What makes a better binder for a dienelactone hydrolase domain?

The target is a dienelactone hydrolase domain-containing protein from Agaricomycotina, and the sequence used may be one domain of it. Every structure and outcome here comes from a prediction model; none was measured in a laboratory.

Target sequence: MPDFLHGKPWPEDNFPPKTDQDKQKLQEFFGTTANVGDRLAELKSVASSLKSEGYTHISLYGFCWGGKVATVAAGEKDLFKSVAIVHPAMLDVKDVDGIDVPFGFYPSKDEPSDTVKEFQEALSKKAFADKNDYKHYEKMHHGWAAARADLKDPENKKAFEDVYGRLATFFGPNNQ
Starting binder, 63 residues: VVLYYGPAGADPAASLADLRERLIEGVLANPADDSPEARENAREMERIIRGAVRREIERLRRQ

The predicted pose of the binder on its target:
Amino acid sequence: MPDFLHGKPWPEDNFPPKTDQDKQKLQEFFGTTANVGDRLAELKSVASSLKSEGYTHISLYGFCWGGKVATVAAGEKDLFKSVAIVHPAMLDVKDVDGIDVPFGFYPSKDEPSDTVKEFQEALSKKAFADKNDYKHYEKMHHGWAAARADLKDPENKKAFEDVYGRLATFFGPNNQ
Amino acid sequence: VVLYYGPAGADPAASLADLRERLIEGVLANPADDSPEARENAREMERIIRGAVRREIERLRRQ
Repeated sequence: MPDFLHGKPWPEDNFPPKTDQDKQKLQEFFGTTANVGDRLAELKSVASSLKSEGYTHISLYGFCWGGKVATVAAGEKDLFKSVAIVHPAMLDVKDVDGIDVPFGFYPSKDEPSDTVKEFQEALSKKAFADKNDYKHYEKMHHGWAAARADLKDPENKKAFEDVYGRLATFFGPNNQ
Repeated sequence: VVLYYGPAGADPAASLADLRERLIEGVLANPADDSPEARENAREMERIIRGAVRREIERLRRQ
């Protein structure tokens, strides 16, 4: 797993921060670490290194904030074969203009529904749309497919299994 | 964000086996907490992911 903290973790003995200056440092730390542009640059460097090592079939998926990074990455020419996002954060219909590869789109009930509809409509107009996959999990909360999944709820458990099955079906033919 | 990759010309079933492990790593990387309940939840997530991907690998082998 890539180290998105660049080997500079926040010191444990200074958490939670106690002063206004330390609170500001923590916000700057996460702002820098969580910056979409910085994560995209790291992702491109890793993908390029893998390609130079002979790994030419690279696909990508992201959950929550990682979905934003993955969506923007789907526009990088010749880096990825396909991309999928699950309960994405910061969903923005304008990002679809850059998407150049088959795209798996699995939103929850908590993404703005007008944005979800417009995002999917824009995806459906792509030349590769017959290779896309889409399911709006309208009863599932943000996080249903990650560590915050409630597997004691039968509907969450079924949706959890469903989305991972869809990811497998989607990536199988699209990472050729 | 998780990368799924393999060498050129990789067998589709082998590629899905790698995807299975990447999906499991992604789910387990950010546990809710270190409680016994969270650990049991993580084991169930792994079990479900393995089953879902196995079904797809089996489907590809029948083609």

How does the starting design sit? Its first strand, Val2 to Gly6, pairs backbone to backbone with the target's strand at His57, Ser59 and Tyr61. Val1, Leu3 and Tyr5 press greasy side chains onto target residues such as Leu43, Leu50 and Leu60. Two helices cover the neighboring surface. Leu19 and Leu23 on helix 1 meet the target's Phe171, Tyr61 and Tyr164, while Met45, Ile48 and Ile49 on helix 2 gather around its Phe160. Glu44 adds a salt bridge to the target's Lys157. In each trial, the parent is the best design so far.

1. Trial 1 makes the substitutions L23W and A32F. Leu23, on helix 1, touches the target's Tyr61 and Tyr164, and its backbone hydrogen-bonds to Tyr61. Ala32, in the loop between the helices, only grazes the target's Ala147. What does extra aromatic bulk do at both places? Prediction: the design scores below the parent, which stays unchanged. Trp23 adds contacts with the target's Leu167 and Ala168 but loses the backbone bond, and Phe32 finds no steady partner. Perhaps the large Trp fits less comfortably than Leu.

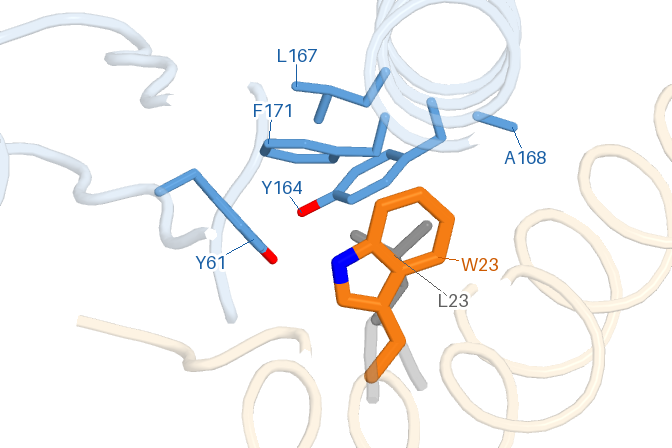
L23W beside the target's Tyr61, Tyr164, Leu167, Ala168 and Phe171, with the old side chain gray, the new one orange and the target's residues blue. Here and below, any dashes link polar atoms that lie close in one sampled model; the description keeps to bonds found in a majority of the models.

2. Trial 2 combines L3F, A8M and L23K. Leu3, on the strand, sits among the target's Leu43, Val46 and Leu60; Ala8 brushes Gly54, Thr56 and His57; Leu23 is as before. Can this surface take a larger ring, a longer chain and a positive charge? Prediction: it scores far below the parent, which is kept. Phe3 holds its greasy contacts and adds the target's Leu50 and Phe80, but Met8 and Lys23 have no steady contact. A likely factor is the charge on Lys, a poor match for the ground Leu23 covered.

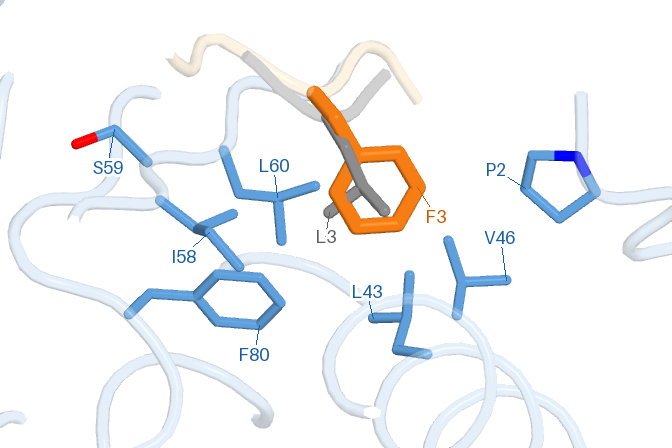
L3F among the target's Leu43, Val46, Leu50, Leu60 and Phe80.

3. Trial 3 brings L16T, I49K and R55V. Leu16, on helix 1, lies against the target's Ala168 and Gly172. Ile49, on helix 2, meets its Phe160 and Tyr164, and Arg55 has no steady contact. What follows when two greasy residues turn polar and a charged one turns greasy? Prediction: far below the parent is where this design scores, so nothing carries forward. The model cannot place any of the three new residues with confidence, so contacts explain little. Lys49 would put a charge beside two aromatic rings, which may not suit it.

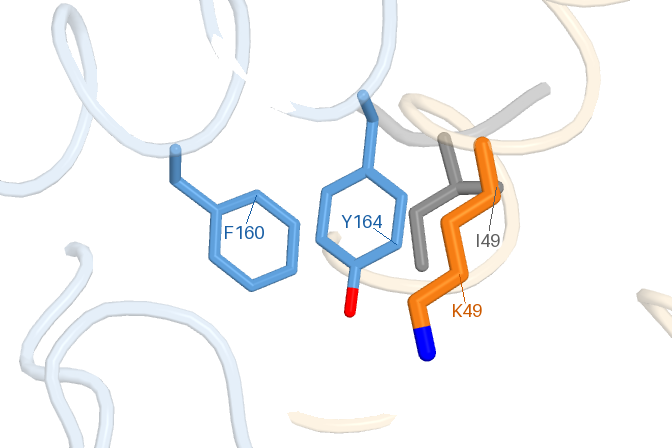
I49K near the target's Phe160 and Tyr164.

4. Trial 4 pairs A32P with A52V. Ala32 grazes the target's Ala147, and Ala52, on helix 2, rests on its Tyr164. Does a little more bulk help here? Prediction: yes, the design scores above the parent, and both substitutions carry forward. Val52 keeps Tyr164 and adds the target's Glu161 and Gly165, while Pro32 makes the same glancing contact as Ala. The larger Val probably covers more surface, though the two effects are not separated.

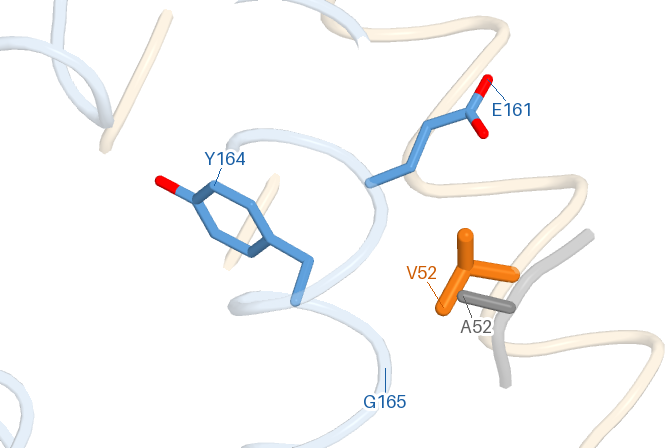
A52V against the target's Glu161, Tyr164 and Gly165.

5. Trial 5 tests V1M and L16M. Val1 touches the target's Leu43, Leu60, Gly66 and Val69; Leu16 touches its Ala168 and Gly172. Is flexible Met as good as a branched side chain? Prediction: the design scores level with the parent, which stays as it was. Met1 keeps its old contacts and adds the target's Phe4 and Ala70, whereas Met16 keeps only Ala168. One greasy side chain replaces another at both sites, which may be why little changes.

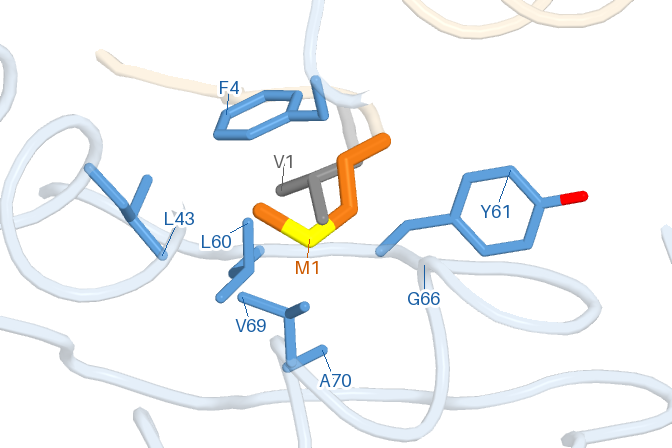
V1M among the target's Phe4, Leu43, Leu60, Gly66, Val69 and Ala70.

6. Trial 6 introduces A8D, E25L and I48F. Ala8 brushes the target's Thr56 and His57, Glu25 lies against its Gln24, and Ile48 sits on its Lys157, Phe160 and Glu161. Which matters more, a new polar contact or the fit of the helices? Prediction: this version scores far below the parent and is dropped. Asp8 does gain hydrogen bonds to the target's Thr56, and Phe48 adds Leu151, but Leu25 touches nothing steadily. Elsewhere Glu44 loses its salt bridge to the target's Lys157, a plausible part of the cost.

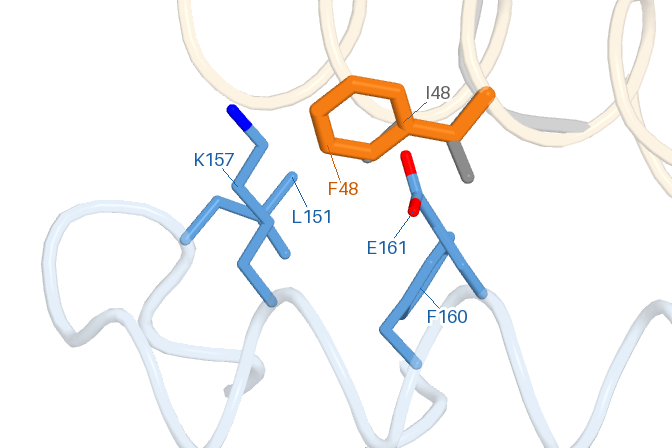
I48F beside the target's Leu151, Lys157, Phe160 and Glu161.

7. Trial 7 joins G6T and V27A. Gly6 pairs through its backbone with the target's His57, and Val27, on helix 1, rests on its Tyr164. What happens if the strand gains a side chain and the helix loses some of one? Prediction: the design scores above the parent, and both substitutions are carried forward. Thr6 pairs with the target's Thr56 as well as His57 and hydrogen-bonds to Asn175. Ala27 leaves Tyr164, but its backbone now bonds with Ala147. Thr can offer a polar group that Gly lacks, which may help; the share owed to Ala27 is unknown.

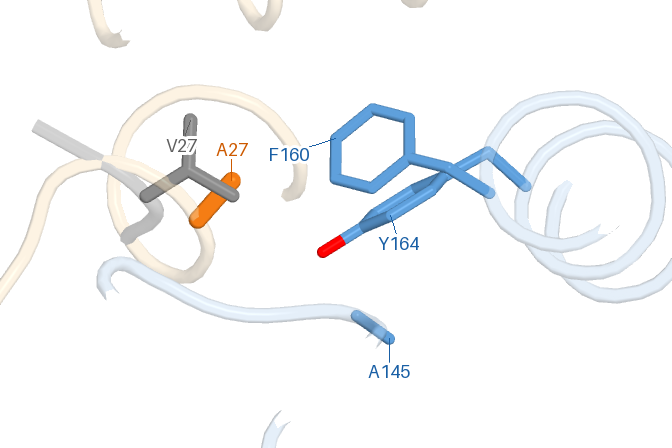
V27A near the target's Ala145, Phe160 and Tyr164.

8. Trial 8 applies Y5M, P7W and A27M. Tyr5 covers the target's Leu50, Tyr55 and Ile58, Pro7 touches its Tyr55, and Ala27 holds the backbone bond with its Ala147. Can longer or larger side chains do these jobs? Prediction: it scores far below the parent, which remains in place. Met5 and Trp7 touch the same residues as before. Met27 reaches the target's Ala146, Phe160 and Tyr164, yet the bond with Ala147 disappears, perhaps because the larger side chain is crowded.

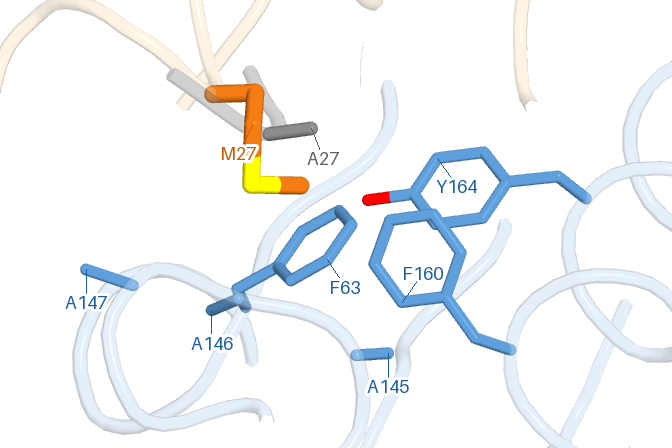
A27M near the target's Phe63, Ala146, Ala147, Phe160 and Tyr164.

9. Trial 9 sets Y5V, A27I and P31I together. Tyr5 and Ala27 make the contacts just described, and Pro31 grazes the target's Ala147. Will branched greasy residues serve? Prediction: once more the score falls far below the parent, and none of the three is kept. Val5 loses the target's Leu50, Ile27 gives up the backbone bond for glancing contacts, and Ile31 still only grazes Ala147. Val is much smaller than Tyr, so it probably covers less.

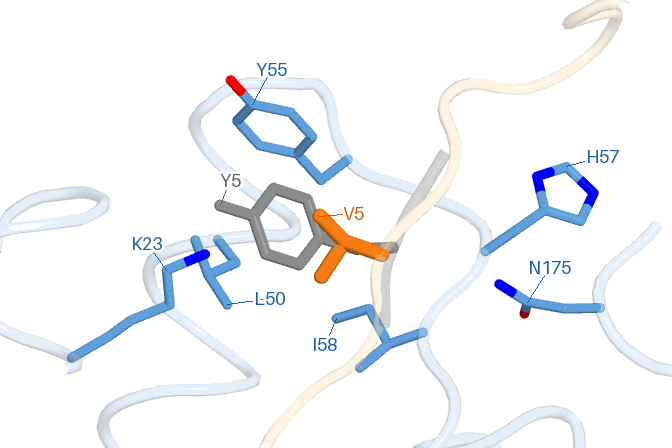
Y5V near the target's Leu50, Tyr55 and Ile58.

10. Trial 10 carries L19V and L23Y. Leu19 rests on the target's Phe171. Leu23 touches Tyr61, Tyr164 and Leu167, with its backbone bonded to Tyr61. Does trimming one residue and enlarging its neighbor balance out? Prediction: the design scores below the parent, and the parent stands. Val19 has no steady contact, and Tyr23 keeps only the target's Tyr61, without the backbone bond. Val is shorter than Leu and may not reach Phe171.

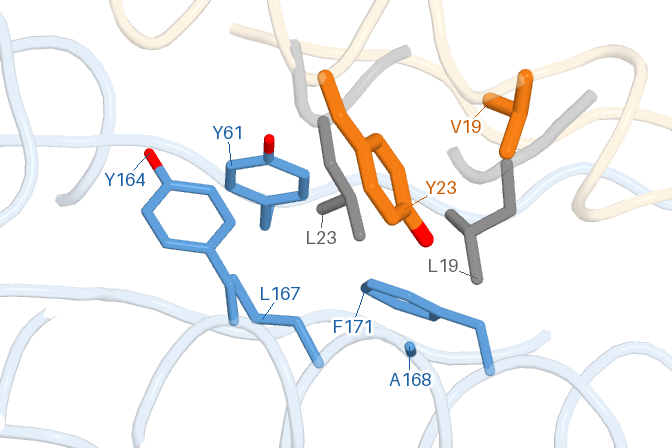
L19V and L23Y facing the target's Tyr61, Tyr164, Leu167, Ala168 and Phe171.

11. Trial 11 unites Y4H, N30D and G51E. Tyr4 pairs by its backbone with the target's Ser59, and also touches Phe171 and Asn175. Asn30 grazes Ala147, and Gly51 has no steady contact. What do three more polar residues bring? Prediction: the design scores above the parent, and all three carry forward. His4 keeps the pairing with Ser59 but now lies against the target's Gln176. Asp30 and Glu51 touch no more than their predecessors did. Polar His may suit polar Gln176, but the contacts do not clearly explain the gain.

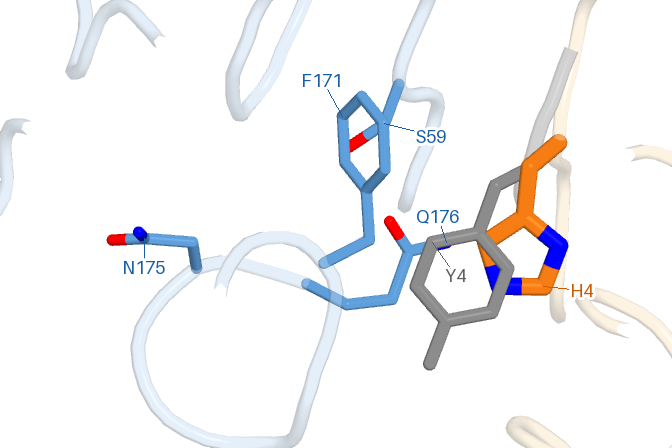
Y4H near the target's Ser59, Phe171, Asn175 and Gln176.

12. Trial 12 places G26I, A27I and P31Y. Gly26 skims the target's Tyr61 and Phe63, Ala27 holds its backbone bond with Ala147, and Pro31 grazes Ala147. Is there spare room along this stretch? Prediction: far below the parent, so the parent is retained. Ile26 presses on the target's Phe63, Ile27 on Phe160 and Tyr164, and Tyr31 on Ala147. The backbone bonds from Ala27's position to Ala147 and from Arg22 to Tyr61 are lost, and added bulk is a likely cause.

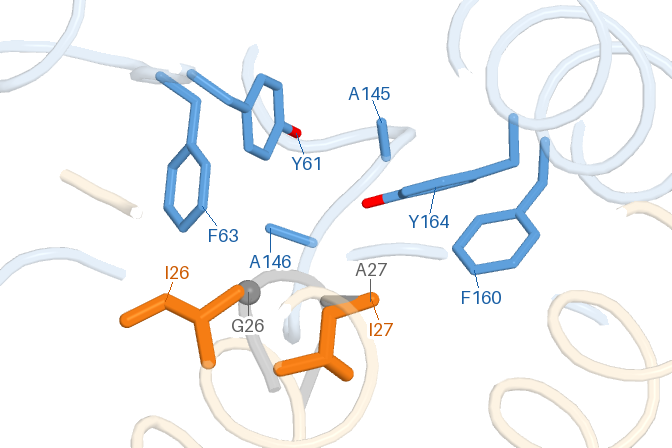
G26I and A27I near the target's Tyr61, Phe63, Phe160 and Tyr164.

13. Trial 13 makes V2T and L19F. Val2 pairs with the target's Tyr61 and touches its Gln27, and Leu19 rests on Phe171. Would a polar strand residue and a bigger helix residue do better? Prediction: they score below the parent and go no further. Thr2 keeps Tyr61 but loses Gln27, while Phe19 adds Tyr61 to Phe171. Thr is more polar than Val, which may weaken its greasy contact.

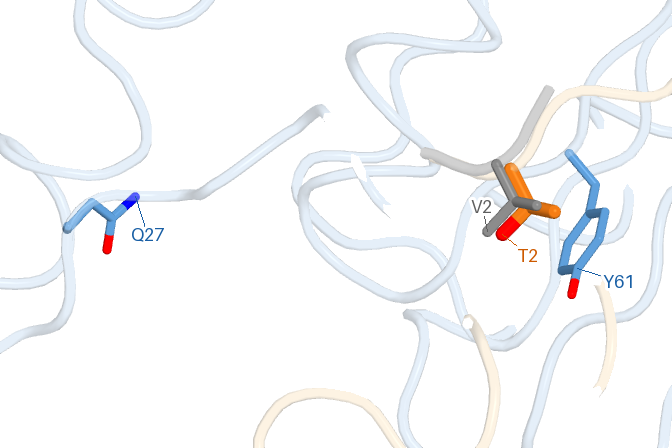
V2T beside the target's Gln27 and Tyr61.

14. Trial 14 couples P7L with L23F. Pro7 touches the target's Tyr55, and Leu23 its Tyr61, Tyr164 and Leu167. Is Phe a gentler way to add an aromatic ring at 23? Prediction: the pair scores below the parent, which is unchanged. Leu7 adds the target's Gly54, and Phe23 adds Ala168 and Phe171. These extra contacts do not explain the drop, though Phe may be bulkier than the site prefers.

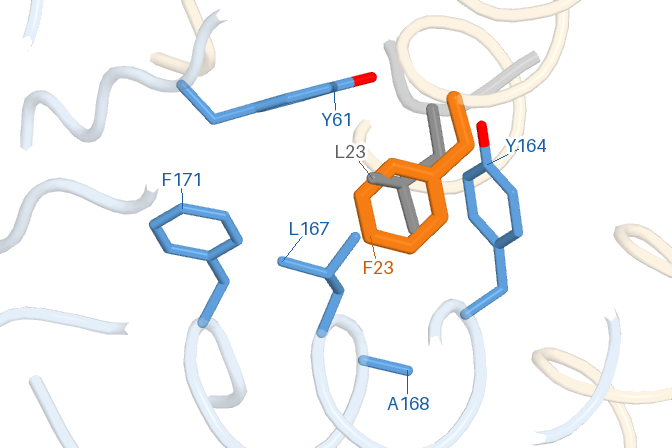
L23F among the target's Tyr61, Tyr164, Leu167, Ala168 and Phe171.

15. Trial 15 holds L23T and E44D. Leu23 has the same three neighbors, and Glu44 touches the target's Leu151 while bridging to its Lys157. Can smaller side chains keep these links? Prediction: the design scores far below the parent and is set aside. Thr23 hydrogen-bonds to the target's Tyr61 but loses Leu167. Asp44 merely skims Leu151, and the salt bridge is gone, probably because Asp is shorter than Glu.

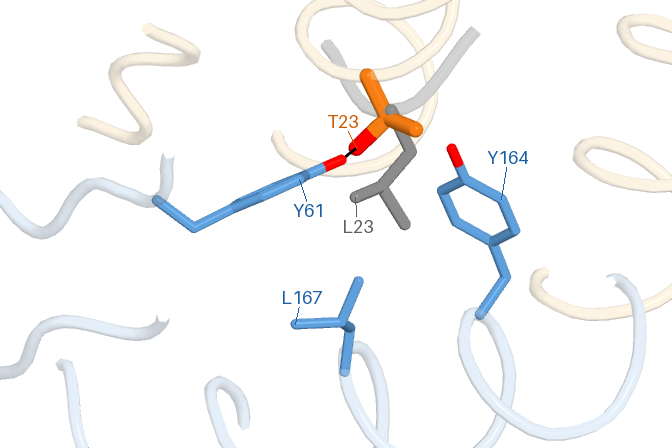
L23T near the target's Tyr61, Tyr164 and Leu167.

16. Trial 16 takes T6G, L23F and V52H. Thr6 pairs with the target's Thr56 and His57 and bonds to Gln176; Leu23 is as before; Val52 rests on Tyr164. How much do these three side chains matter? Prediction: the score lands far below the parent, which is kept. Gly6 loses all those hydrogen bonds, Phe23 again gains Ala168 and Phe171, and His52 trades Tyr164 for Glu161. The lost bonds at position 6 are a likely part of the cost.

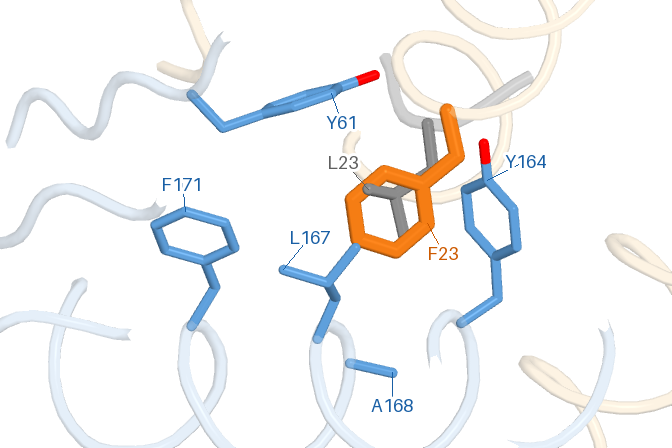
L23F, as made in trial 16, facing the target's Tyr61, Tyr164, Leu167, Ala168 and Phe171.

17. Trial 17 changes neighbors on the strand, Y5E and T6E. Tyr5 covers the target's Lys23, Leu50, Tyr55 and Ile58, and Thr6 is as in the last trial. Can the strand carry two negative charges? Prediction: this design scores far below the parent. Glu5 loses Lys23 and Ile58, and Glu6 keeps its backbone pairing but not the bond to Gln176. A charge set against greasy Leu50 probably suits it badly.

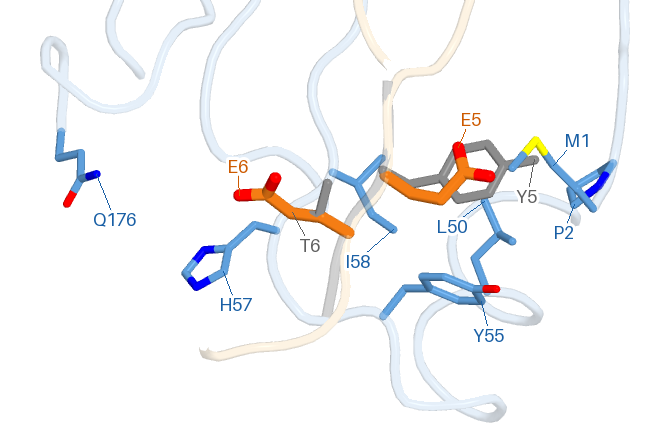
Y5E and T6E near the target's Leu50, Tyr55, His57, Ile58 and Gln176.

The overall best is therefore the design from trial 11, which carries Y4H, G6T, V27A, N30D, A32P, G51E and A52V. It is predicted to score far above the starting design.

Final sequence: VVLHYTPAGADPAASLADLRERLIEGALADPPDDSPEARENAREMERIIREVVRREIERLRRQ

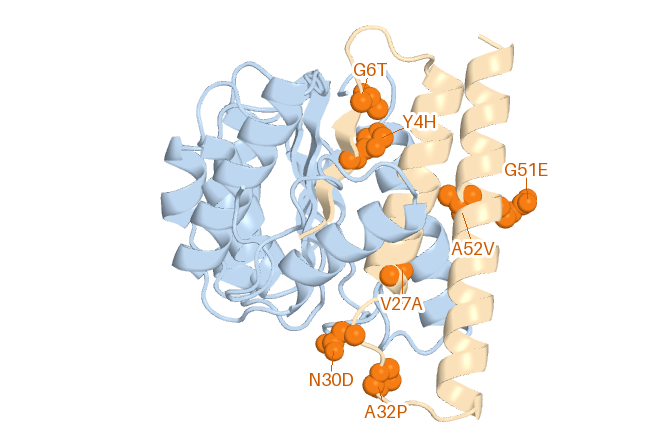
The whole final complex, with the target pale blue, the binder pale orange and the side chains that differ from the start shown as orange spheres.

What does this target want from a binder? Every trial changes several residues at once, so each lesson about a single position is tentative. The predictions favor a first strand that pairs with the target's strand from Thr56 to Tyr61, with greasy residues at 1 and 3, Tyr at 5 and Thr at 6. Met, Val and Glu at 5 all appear in designs that score far lower, as do Gly and Glu at 6.

On helix 1, Leu is favored at 23: Trp, Tyr, Phe, Lys and Thr all come with lower scores, even when they gain contacts. Leu also looks best at 19, and small Ala at 27, where Met and Ile accompany large drops. On helix 2, the predictions favor greasy residues at 45, 48, 49 and 52 around the target's Phe160 and Tyr164, with Glu at 44 to meet Lys157.

What is best avoided? Charge on the greasy contact positions, bulk at 27, and the assumption that more contacts mean a better design.